# Mutating a minibinder for methylated-DNA--protein-cysteine methyltransferase

The target is methylated-DNA--protein-cysteine methyltransferase from Corynebacterium.

Target sequence: MLIDSPIGPLSLSASGTGLTGISFGGPDGPPTPLLLDAARQLADYFAGTRRLFDVPLDLPAAGFRAAAQARLAEIPYGRTVTYAELAAMSGNPRAVRAAGSACATNPLPIIRPCHRVLRSDGSLGGYRGGLDAKRWLLDHEKRMSGTGGAPAQSNRS

Starting binder sequence: MSEEERIVKEVAREVVEEAKRNGLEKRFENLKKYGRENREARVIAKTYAIFYLRKHGLSLSEARRLSERVVEEAIKQ

Computed backbone of the complex, before any changes:
Amino acid sequence: MLIDSPIGPLSLSASGTGLTGISFGGPDGPPTPLLLDAARQLADYFAGTRRLFDVPLDLPAAGFRAAAQARLAEIPYGRTVTYAELAAMSGNPRAVRAAGSACATNPLPIIRPCHRVLRSDGSLGGYRGGLDAKRWLLDHEKRMSGTGGAPAQSNRS
Amino acid sequence: MSEEERIVKEVAREVVEEAKRNGLEKRFENLKKYGRENREARVIAKTYAIFYLRKHGLSLSEARRLSERVVEEAIKQ
């Protein structure tokens, strides 16, 4: 199921039991009740009225990559961590490159918020949807979490 | 009234109700303004418009095509 968003089209995919993927672009398909629920929650997130997602997920659970991807949801809305901090949260503080790879292969961007992971110098690093999308998501959350829409002092200027 | 006009009016009503449910009425007043506040309000309104058009069974291409008409209709309501 393809939806539009402020960061471009998003393609949602699900199994019979849960959400399996979000892609930046991709094929359209018919809506289902599960996909409509996920799409509604994403619409509320982009509107600034939702900070937490409760859509059922159907994702791998084994290995460091799955552990790191699951830990992304523990990063609070409007907050960030470094790749080294994500590695530590995931049970292996030495696995910084593997934490970066976990972000790059995250099947559920936004819902598992890999956009909230930065380099130690505060620079963006990478993002599956491109750095413009990553910057938009970070700016969006900063605006909505701290000030009720007041301009944030960001790297946009 | 064409089927497209009926869908546009129904979805516009759904978008207006969404604004009420989520406390977005003041943001949606910005649809009548210019500049950043208008652009931000239009992003939100179009996001809900496309969602409801998709829920009515339209493809994304069709939903994009009708979304501006939905937003303009929602302003009238």
């Amino acid at each position: 199921m393809l939806i539009d968003s402020p960061i471009g089209p998003l393609s949602l995919s699900a199994s019979g039991t849960g959400l399996t993927g979000i892609s930046f672009g991709g094929p359209d398909g018919p809506p289902t009740p599960l996909l409509l629920d996920a799409a509604r929650q994403l619409a509320d997130y982009f509107a600034g009225t939702r900070r937490l997602f409760d859509v059922p997920l159907d994702l791998p659970a084994a290995g460091f990559r799955a552990a790191a991807q699951a830990r992304l949801a523990e990063i609070p809305y409007g907050r960030t961590v470094t790749y080294a901090e994500l590695a530590a949260m995931s049970g292996n503080p030495r696995a910084v490159r593997a934490a970066g790879s976990a972000c790059a292969t995250n099947p559920l961007p936004i819902i598992r918020p890999c956009h909230r992971v930065l380099r130690s110098d505060g620079s963006l690093g990478g993002y599956r949807g491109g750095l413009d999308a990553k910057r938009w998501l970070l700016d969006h959350e900063k605006r909505m979490s701290g000030t009720g829409g007041a301009p944030a002092q960001s790297n946009r200027s | 009234m064409s089927e497209e006009e009926r869908i546009v009016k129904e979805v516009a009503r759904e978008v207006v109700e969404e604004a009420k449910r989520n406390g977005l009425e003041k943001r949606f007043e910005n649809l009548k303004k210019y500049g950043r506040e208008n652009r931000e309000a239009r992003v939100i309104a179009k996001t809900y418009a496309i969602f409801y058009l998709r829920k009515h069974g339209l493809s994304l291409s069709e939903a994009r095509r009708l979304s501006e008409r939905v937003v303009e209709e929602a302003i009238k309501q």

Every structure and outcome here is a computational prediction, and none comes from an assay.

## Helix 3 and its neighbouring helices

Are Y52F and R54Y likely to make the binder stickier toward the target? Both lie on binder helix 3. The starting design is the template, the best design so far, and it has no reliable pose from which to read contacts.

Result: No, likely less sticky. The candidate loses a hydroxyl and a positive charge, and it also lacks a dependable pose.

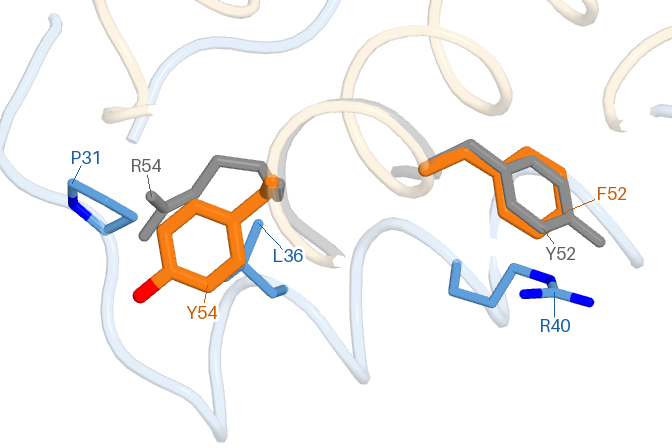
R54Y and Y52F near target Pro31, Leu36 and Arg40, with the old binder laid onto the new pose; in close-ups, old side chains are gray, new ones orange and target residues blue. In every panel, a dashed line is a polar contact in that particular model; a bond that most other predictions lack is treated as absent in the text.

Is predicted binding gained or reduced with R54Y alone? The partners of binder Arg54 are unknown in this template.

Result: Reduced. The pose stays uncertain, but trading this arginine for tyrosine is unfavorable even without Y52F.

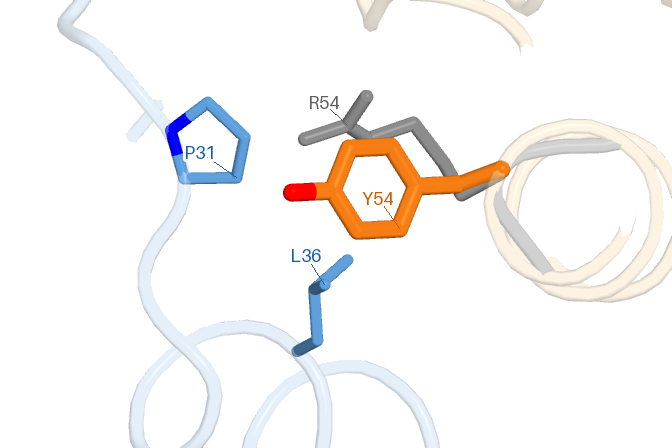
R54Y near target Pro31 and Leu36, with the old binder laid onto the new pose.

In the computational model, does F51W tighten or loosen the complex? Binder Phe51, on helix 3, has no established contacts.

Result: It loosens the modelled complex. Tryptophan is bulkier, but without a trustworthy pose the loss cannot be traced to a clash.

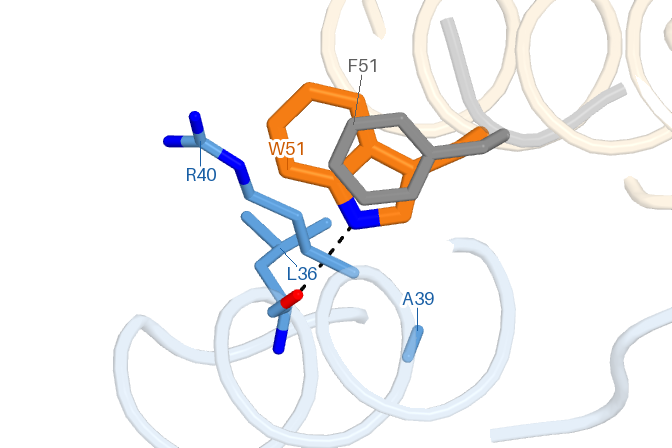
F51W with target Leu36, Ala39 and Arg40.

Are E18H, V43D and L60A likely to make the binder stickier? They fall on binder helices 1, 3 and 4, at residues with no known partners.

Result: No, likely less sticky. Two hydrophobic side chains and an acidic one are replaced at once, and the unresolved pose singles out none of them.

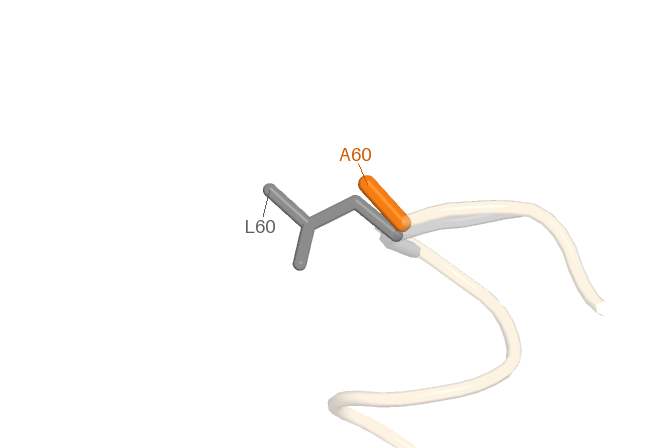
L60A, with the old binder laid onto the new pose and no target residue near enough to draw.

Is predicted binding gained or reduced with R21Q and R64H? These binder arginines, on helices 1 and 4, cannot yet be placed against the target.

Result: Reduced. The candidate carries less positive charge and still finds no clear pose, so contacts offer no explanation.

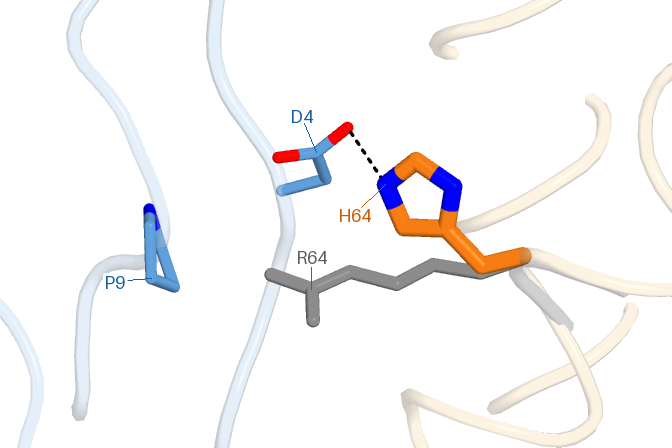
R64H with target Asp4 and Pro9.

In the model, do R36N, Y48D and R64Y tighten or loosen the complex? Binder Arg36 and Tyr48 are on helix 3 and Arg64 is on helix 4, all without assigned contacts.

Result: They loosen the modelled complex. The binder becomes more negative and its placement remains doubtful, leaving the cause open.

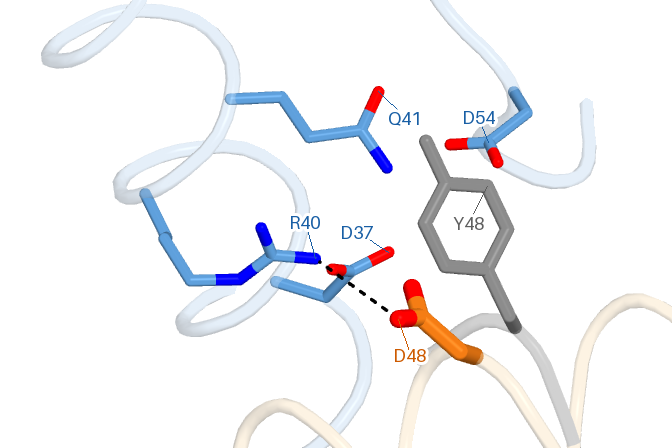
Y48D near target Asp37, Arg40, Gln41 and Asp54, with the old binder laid onto the new pose.

Is K55E likely to make the binder stickier? It reverses the charge of Lys55, a helix 3 residue whose partners are undetermined.

Result: No, likely less sticky. No reliable pose emerges to show why.

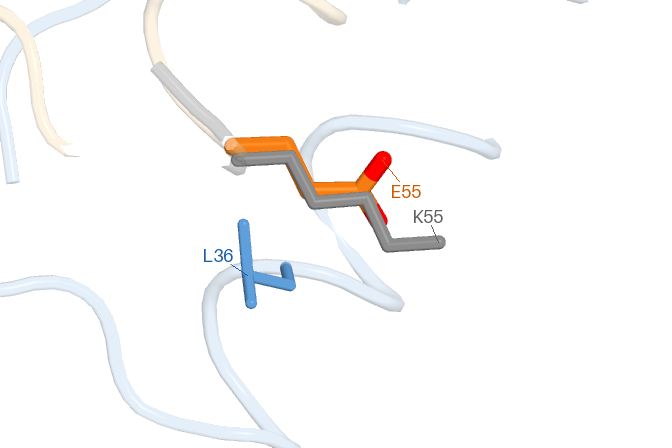
K55E with target Leu36.

## Helices 1 to 3 and the target helix

Is predicted binding gained or reduced with N22K? Binder Asn22 is a neutral residue on helix 1, with no defined contacts in the template.

Result: Gained, by a large margin, and this candidate becomes the template. The binder now has a credible pose. Lys22 forms a salt bridge with Asp44 on a target helix and packs against Thr49 in the following loop. The long, positive side chain probably anchors the binder here, despite the like charge of target Arg40 nearby.

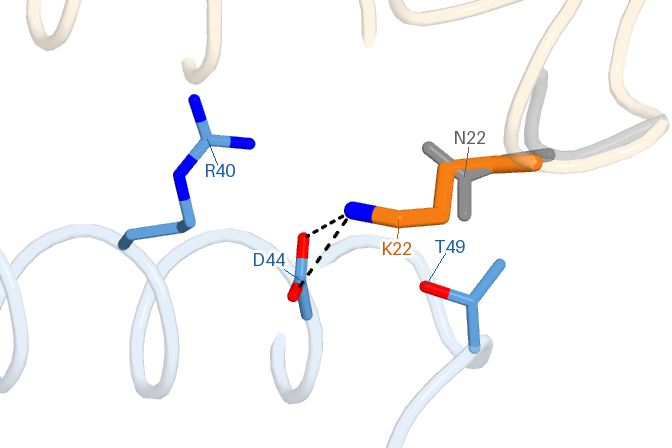
N22K with target Arg40, Asp44 and Thr49.

In the model, do E40Q, V43F and T47M tighten or loosen the complex? On binder helix 3, Glu40 grazes target Arg143 and Met144, Val43 rests on target Pro6, and Thr47 on target Ala43.

Result: They tighten the modelled complex, and all three enter the template. Gln40 only brushes target Arg143, while Phe43 covers target Ser5 and Pro6, and Met47 reaches target Pro6, Ala43 and Phe46. Binder Arg54 lets go of target Met1, and binder Leu60 of target Ile3. Larger nonpolar side chains may fill the space between the target's loop and helix better, though no mutation is tested alone.

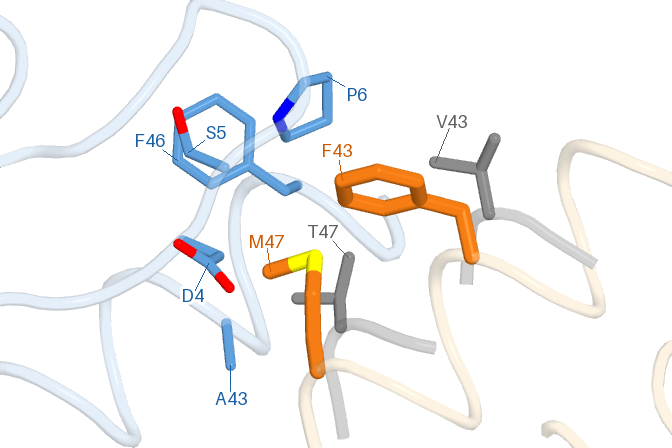
T47M and V43F with target Asp4, Ser5, Pro6, Ala43 and Phe46.

Are K22L and R54N likely to make the binder stickier? Binder Lys22 pairs with target Asp44 and leans on Thr49, close to Arg40. Binder Arg54 forms a salt bridge with target Asp28 and hydrogen bonds to the backbone of Leu2 and Gly29.

Result: No, likely far less sticky, and the pose is no longer reliable. Neither leucine nor asparagine can form a salt bridge, so two probable anchors go together.

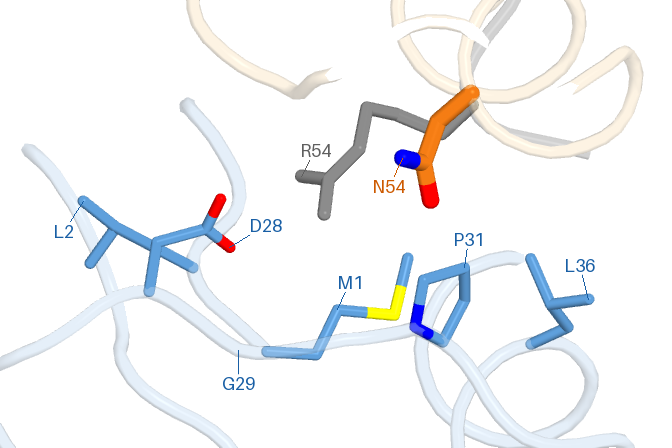
R54N near target Met1, Leu2, Asp28, Gly29, Pro31 and Leu36, with the candidate laid onto the template's pose.

Is predicted binding gained or reduced with K22E, Y48I and R54K? Binder Lys22 and Arg54 hold target Asp44 and Asp28, respectively. Binder Tyr48 packs against target Ala43 and Ala47 and hydrogen bonds to Asp44.

Result: Greatly reduced, with no dependable pose. Glu22 would face a like charge, Ile48 has no hydroxyl, and Lys54 keeps its charge but lacks arginine's broad hydrogen-bonding head. Any of these could contribute.

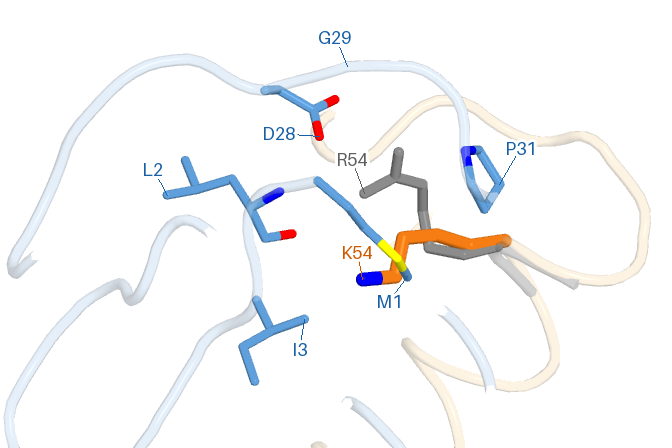
R54K near target Met1, Leu2, Ile3, Asp28, Gly29 and Pro31, with the candidate laid onto the template's pose.

## Around the target's first strand

In the model, do R27A and R64Y tighten or loosen the complex? Arg27, on binder helix 2, hydrogen bonds to the backbone of target Ala47. Arg64, on helix 4, forms a salt bridge with Asp4 in the target's first strand.

Result: They loosen the modelled complex, and the binder takes a different pose. Ala27 makes no lasting contact. Tyr64 lies against target Ile3 and Asp4 and hydrogen bonds to the latter's backbone, which apparently does not make up for the arginines' lost interactions.

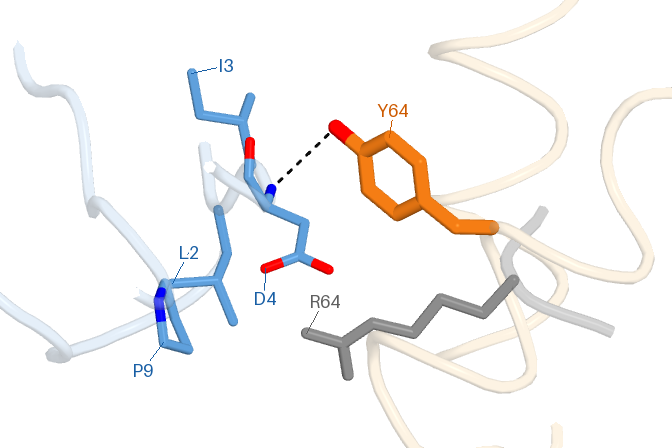
R64Y with target Leu2, Ile3, Asp4 and Pro9.

Is L60S likely to make the binder stickier? Leu60, on binder helix 4, packs against target Leu2.

Result: No, likely less sticky. Ser60 instead touches target Asp28 and makes a backbone hydrogen bond with it, while binder Ile50 picks up target Asp4 and Arg54 regains target Met1. The loss despite these additions suggests that nonpolar cover for Leu2 matters more.

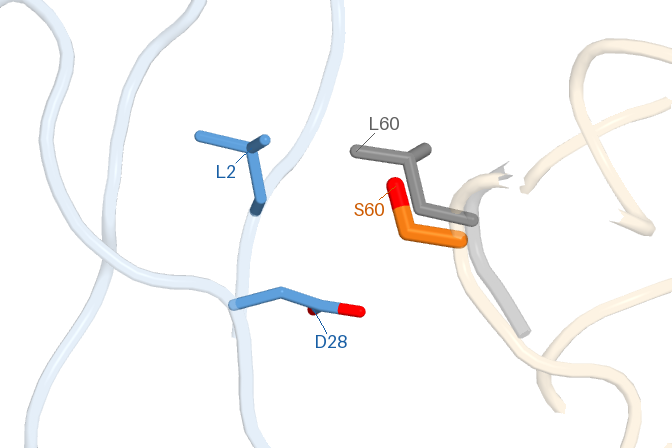
L60S with target Leu2 and Asp28.

Is predicted binding gained or reduced with F43M, L60M and R64L? Binder Phe43 covers target Ser5 and Pro6, Leu60 rests on target Leu2, and Arg64 pairs with target Asp4.

Result: Neither; it is about unchanged, and the template stays. Met60 spreads over target Leu2, Ile3 and Asp4, with a backbone hydrogen bond to Asp28, and binder Ile50 also meets Asp4. However, Met43 keeps only target Pro6, Met47 loses that proline, and Leu64 has no stable partner. Gains and losses may cancel.

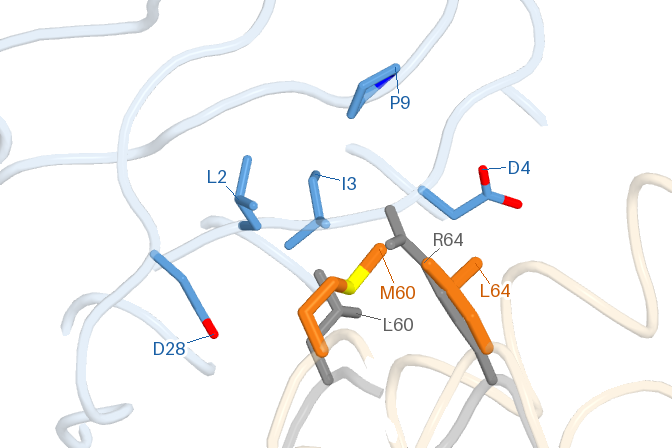
L60M and R64L with target Leu2, Ile3, Asp4, Pro9 and Asp28.

In the model, does R54H tighten or loosen the complex? Binder Arg54 links the backbone of target Leu2 and Gly29 with the side chain of Asp28.

Result: It loosens the modelled complex greatly, leaving no reliable pose. Histidine is shorter and mostly uncharged, so it probably cannot tie the target's strand and loop together. This single mutation shows how much the model depends on Arg54.

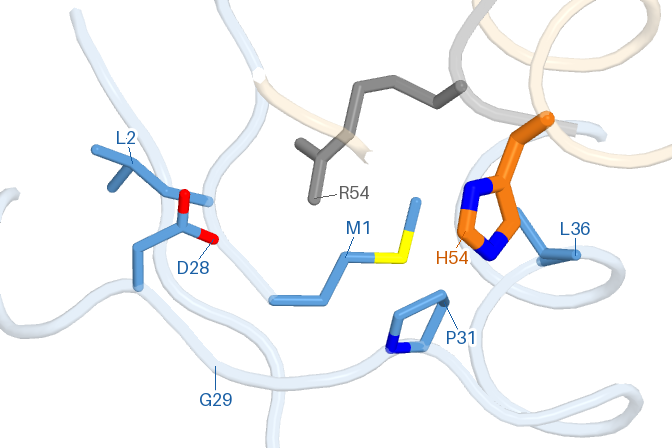
R54H with target Met1, Leu2, Asp28, Gly29, Pro31 and Leu36.

Are I50R and L60M likely to make the binder stickier? Ile50, on binder helix 3, only skims target Asp4, and Leu60 sits against target Leu2.

Result: Yes, likely stickier, and both mutations join the template. Arg50 forms a salt bridge with target Asp4, and Met60 extends along Leu2, Ile3 and Asp4. Binder Arg54 regains target Met1, while Met47 loses target Pro6 and Ala43. A positive partner for the aspartate and a flexible nonpolar chain along the strand both seem to suit this edge, but their shares cannot be separated.

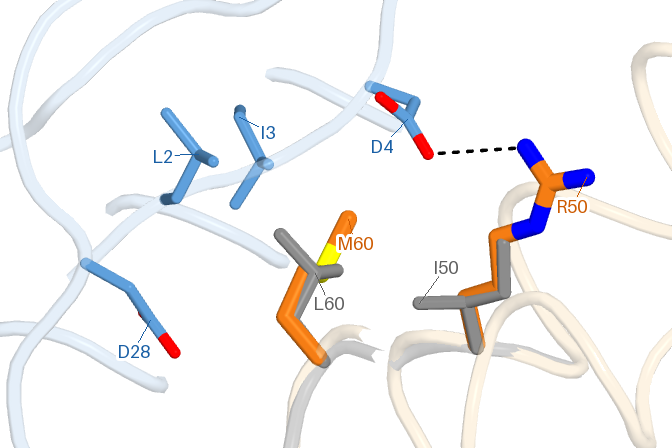
L60M and I50R with target Leu2, Ile3, Asp4 and Asp28.

## Helix 3 beside target Leu36 and the Asp28 loop

Is predicted binding gained or reduced with F51Y? Binder Phe51 nestles against Leu36, Ala39 and Arg40 on the target helix.

Result: Greatly reduced. The binder adopts another pose, with Tyr51 against target Asp28, Gly29, Pro30 and Pro31. The original site may have no room for an added hydroxyl, a reading consistent with the earlier predicted loss from the larger tryptophan.

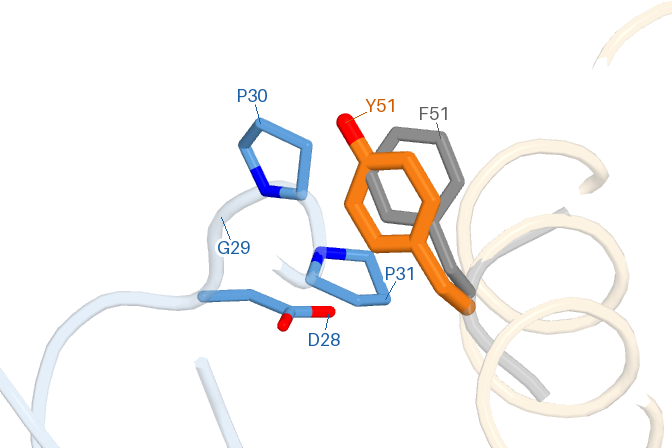
F51Y near target Asp28, Gly29, Pro30 and Pro31, with the old binder laid onto the new pose.

In the model, does R54H tighten or loosen the complex now that the template carries Arg50 and Met60? Binder Arg54 packs against target Met1, alongside its bonds to Leu2, Gly29 and Asp28.

Result: It loosens the modelled complex greatly. The pose shifts, and His54 touches only target Leu36. Binder Arg50 loses its salt bridge to target Asp4, and Tyr52 its hydrogen bond to target Arg40. Binder Arg21 moves clear of Arg40's like charge, and Leu24, Met47 and Met60 pick up target Ala47, Ala43 and Pro31, respectively, but these changes do not compensate. Arg54 appears to position the wider interface.

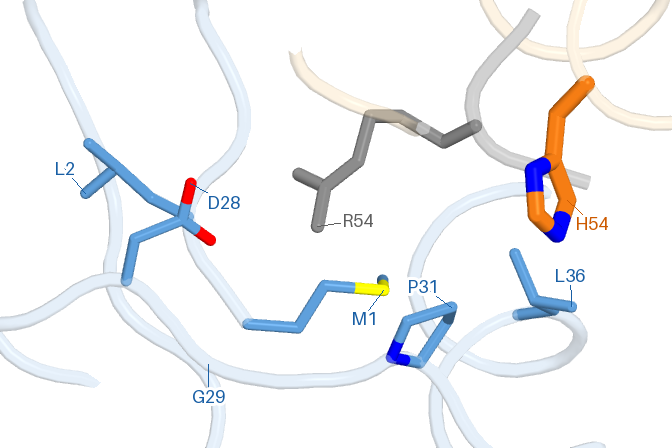
R54H with target Met1, Leu2, Asp28, Gly29, Pro31 and Leu36.

## What the target wants from a binder

The best design carries N22K, E40Q, V43F, T47M, I50R and L60M. It has a confidently modelled interface and is predicted to bind far better than the starting design.

Its sequence: MSEEERIVKEVAREVVEEAKRKGLEKRFENLKKYGRENRQARFIAKMYARFYLRKHGLSMSEARRLSERVVEEAIKQ

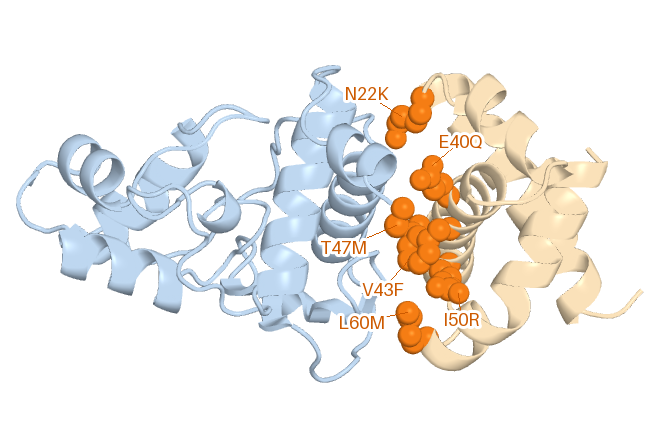
The whole final complex, with the target pale blue, the binder pale orange and side chains that differ from the start as orange spheres.

The predictions favor long, positive side chains facing the target's aspartates. The clearest cases are binder Lys22 at target Asp44 and binder Arg54 at target Asp28, where arginine also reaches the nearby backbone. Binder Arg50 and Arg64 both pair with target Asp4, although neither is tested alone.

Between these charges, the predictions favor well-fitted nonpolar packing: binder Phe51 against target Leu36, Ala39 and Arg40, and leucine or methionine at binder position 60 against target Leu2. With less direct evidence, they support binder Phe43 over target Ser5 and Pro6, Met47 against target Phe46, and Tyr48 covering target Ala43 and Ala47 while bonding to Asp44.

They disfavor replacing Arg54, enlarging Phe51 or putting a small polar residue at position 60, and both candidates that give up Lys22, along with other mutations, are predicted to bind far worse. New contacts elsewhere do not rescue a modelled complex that has lost one of its anchors.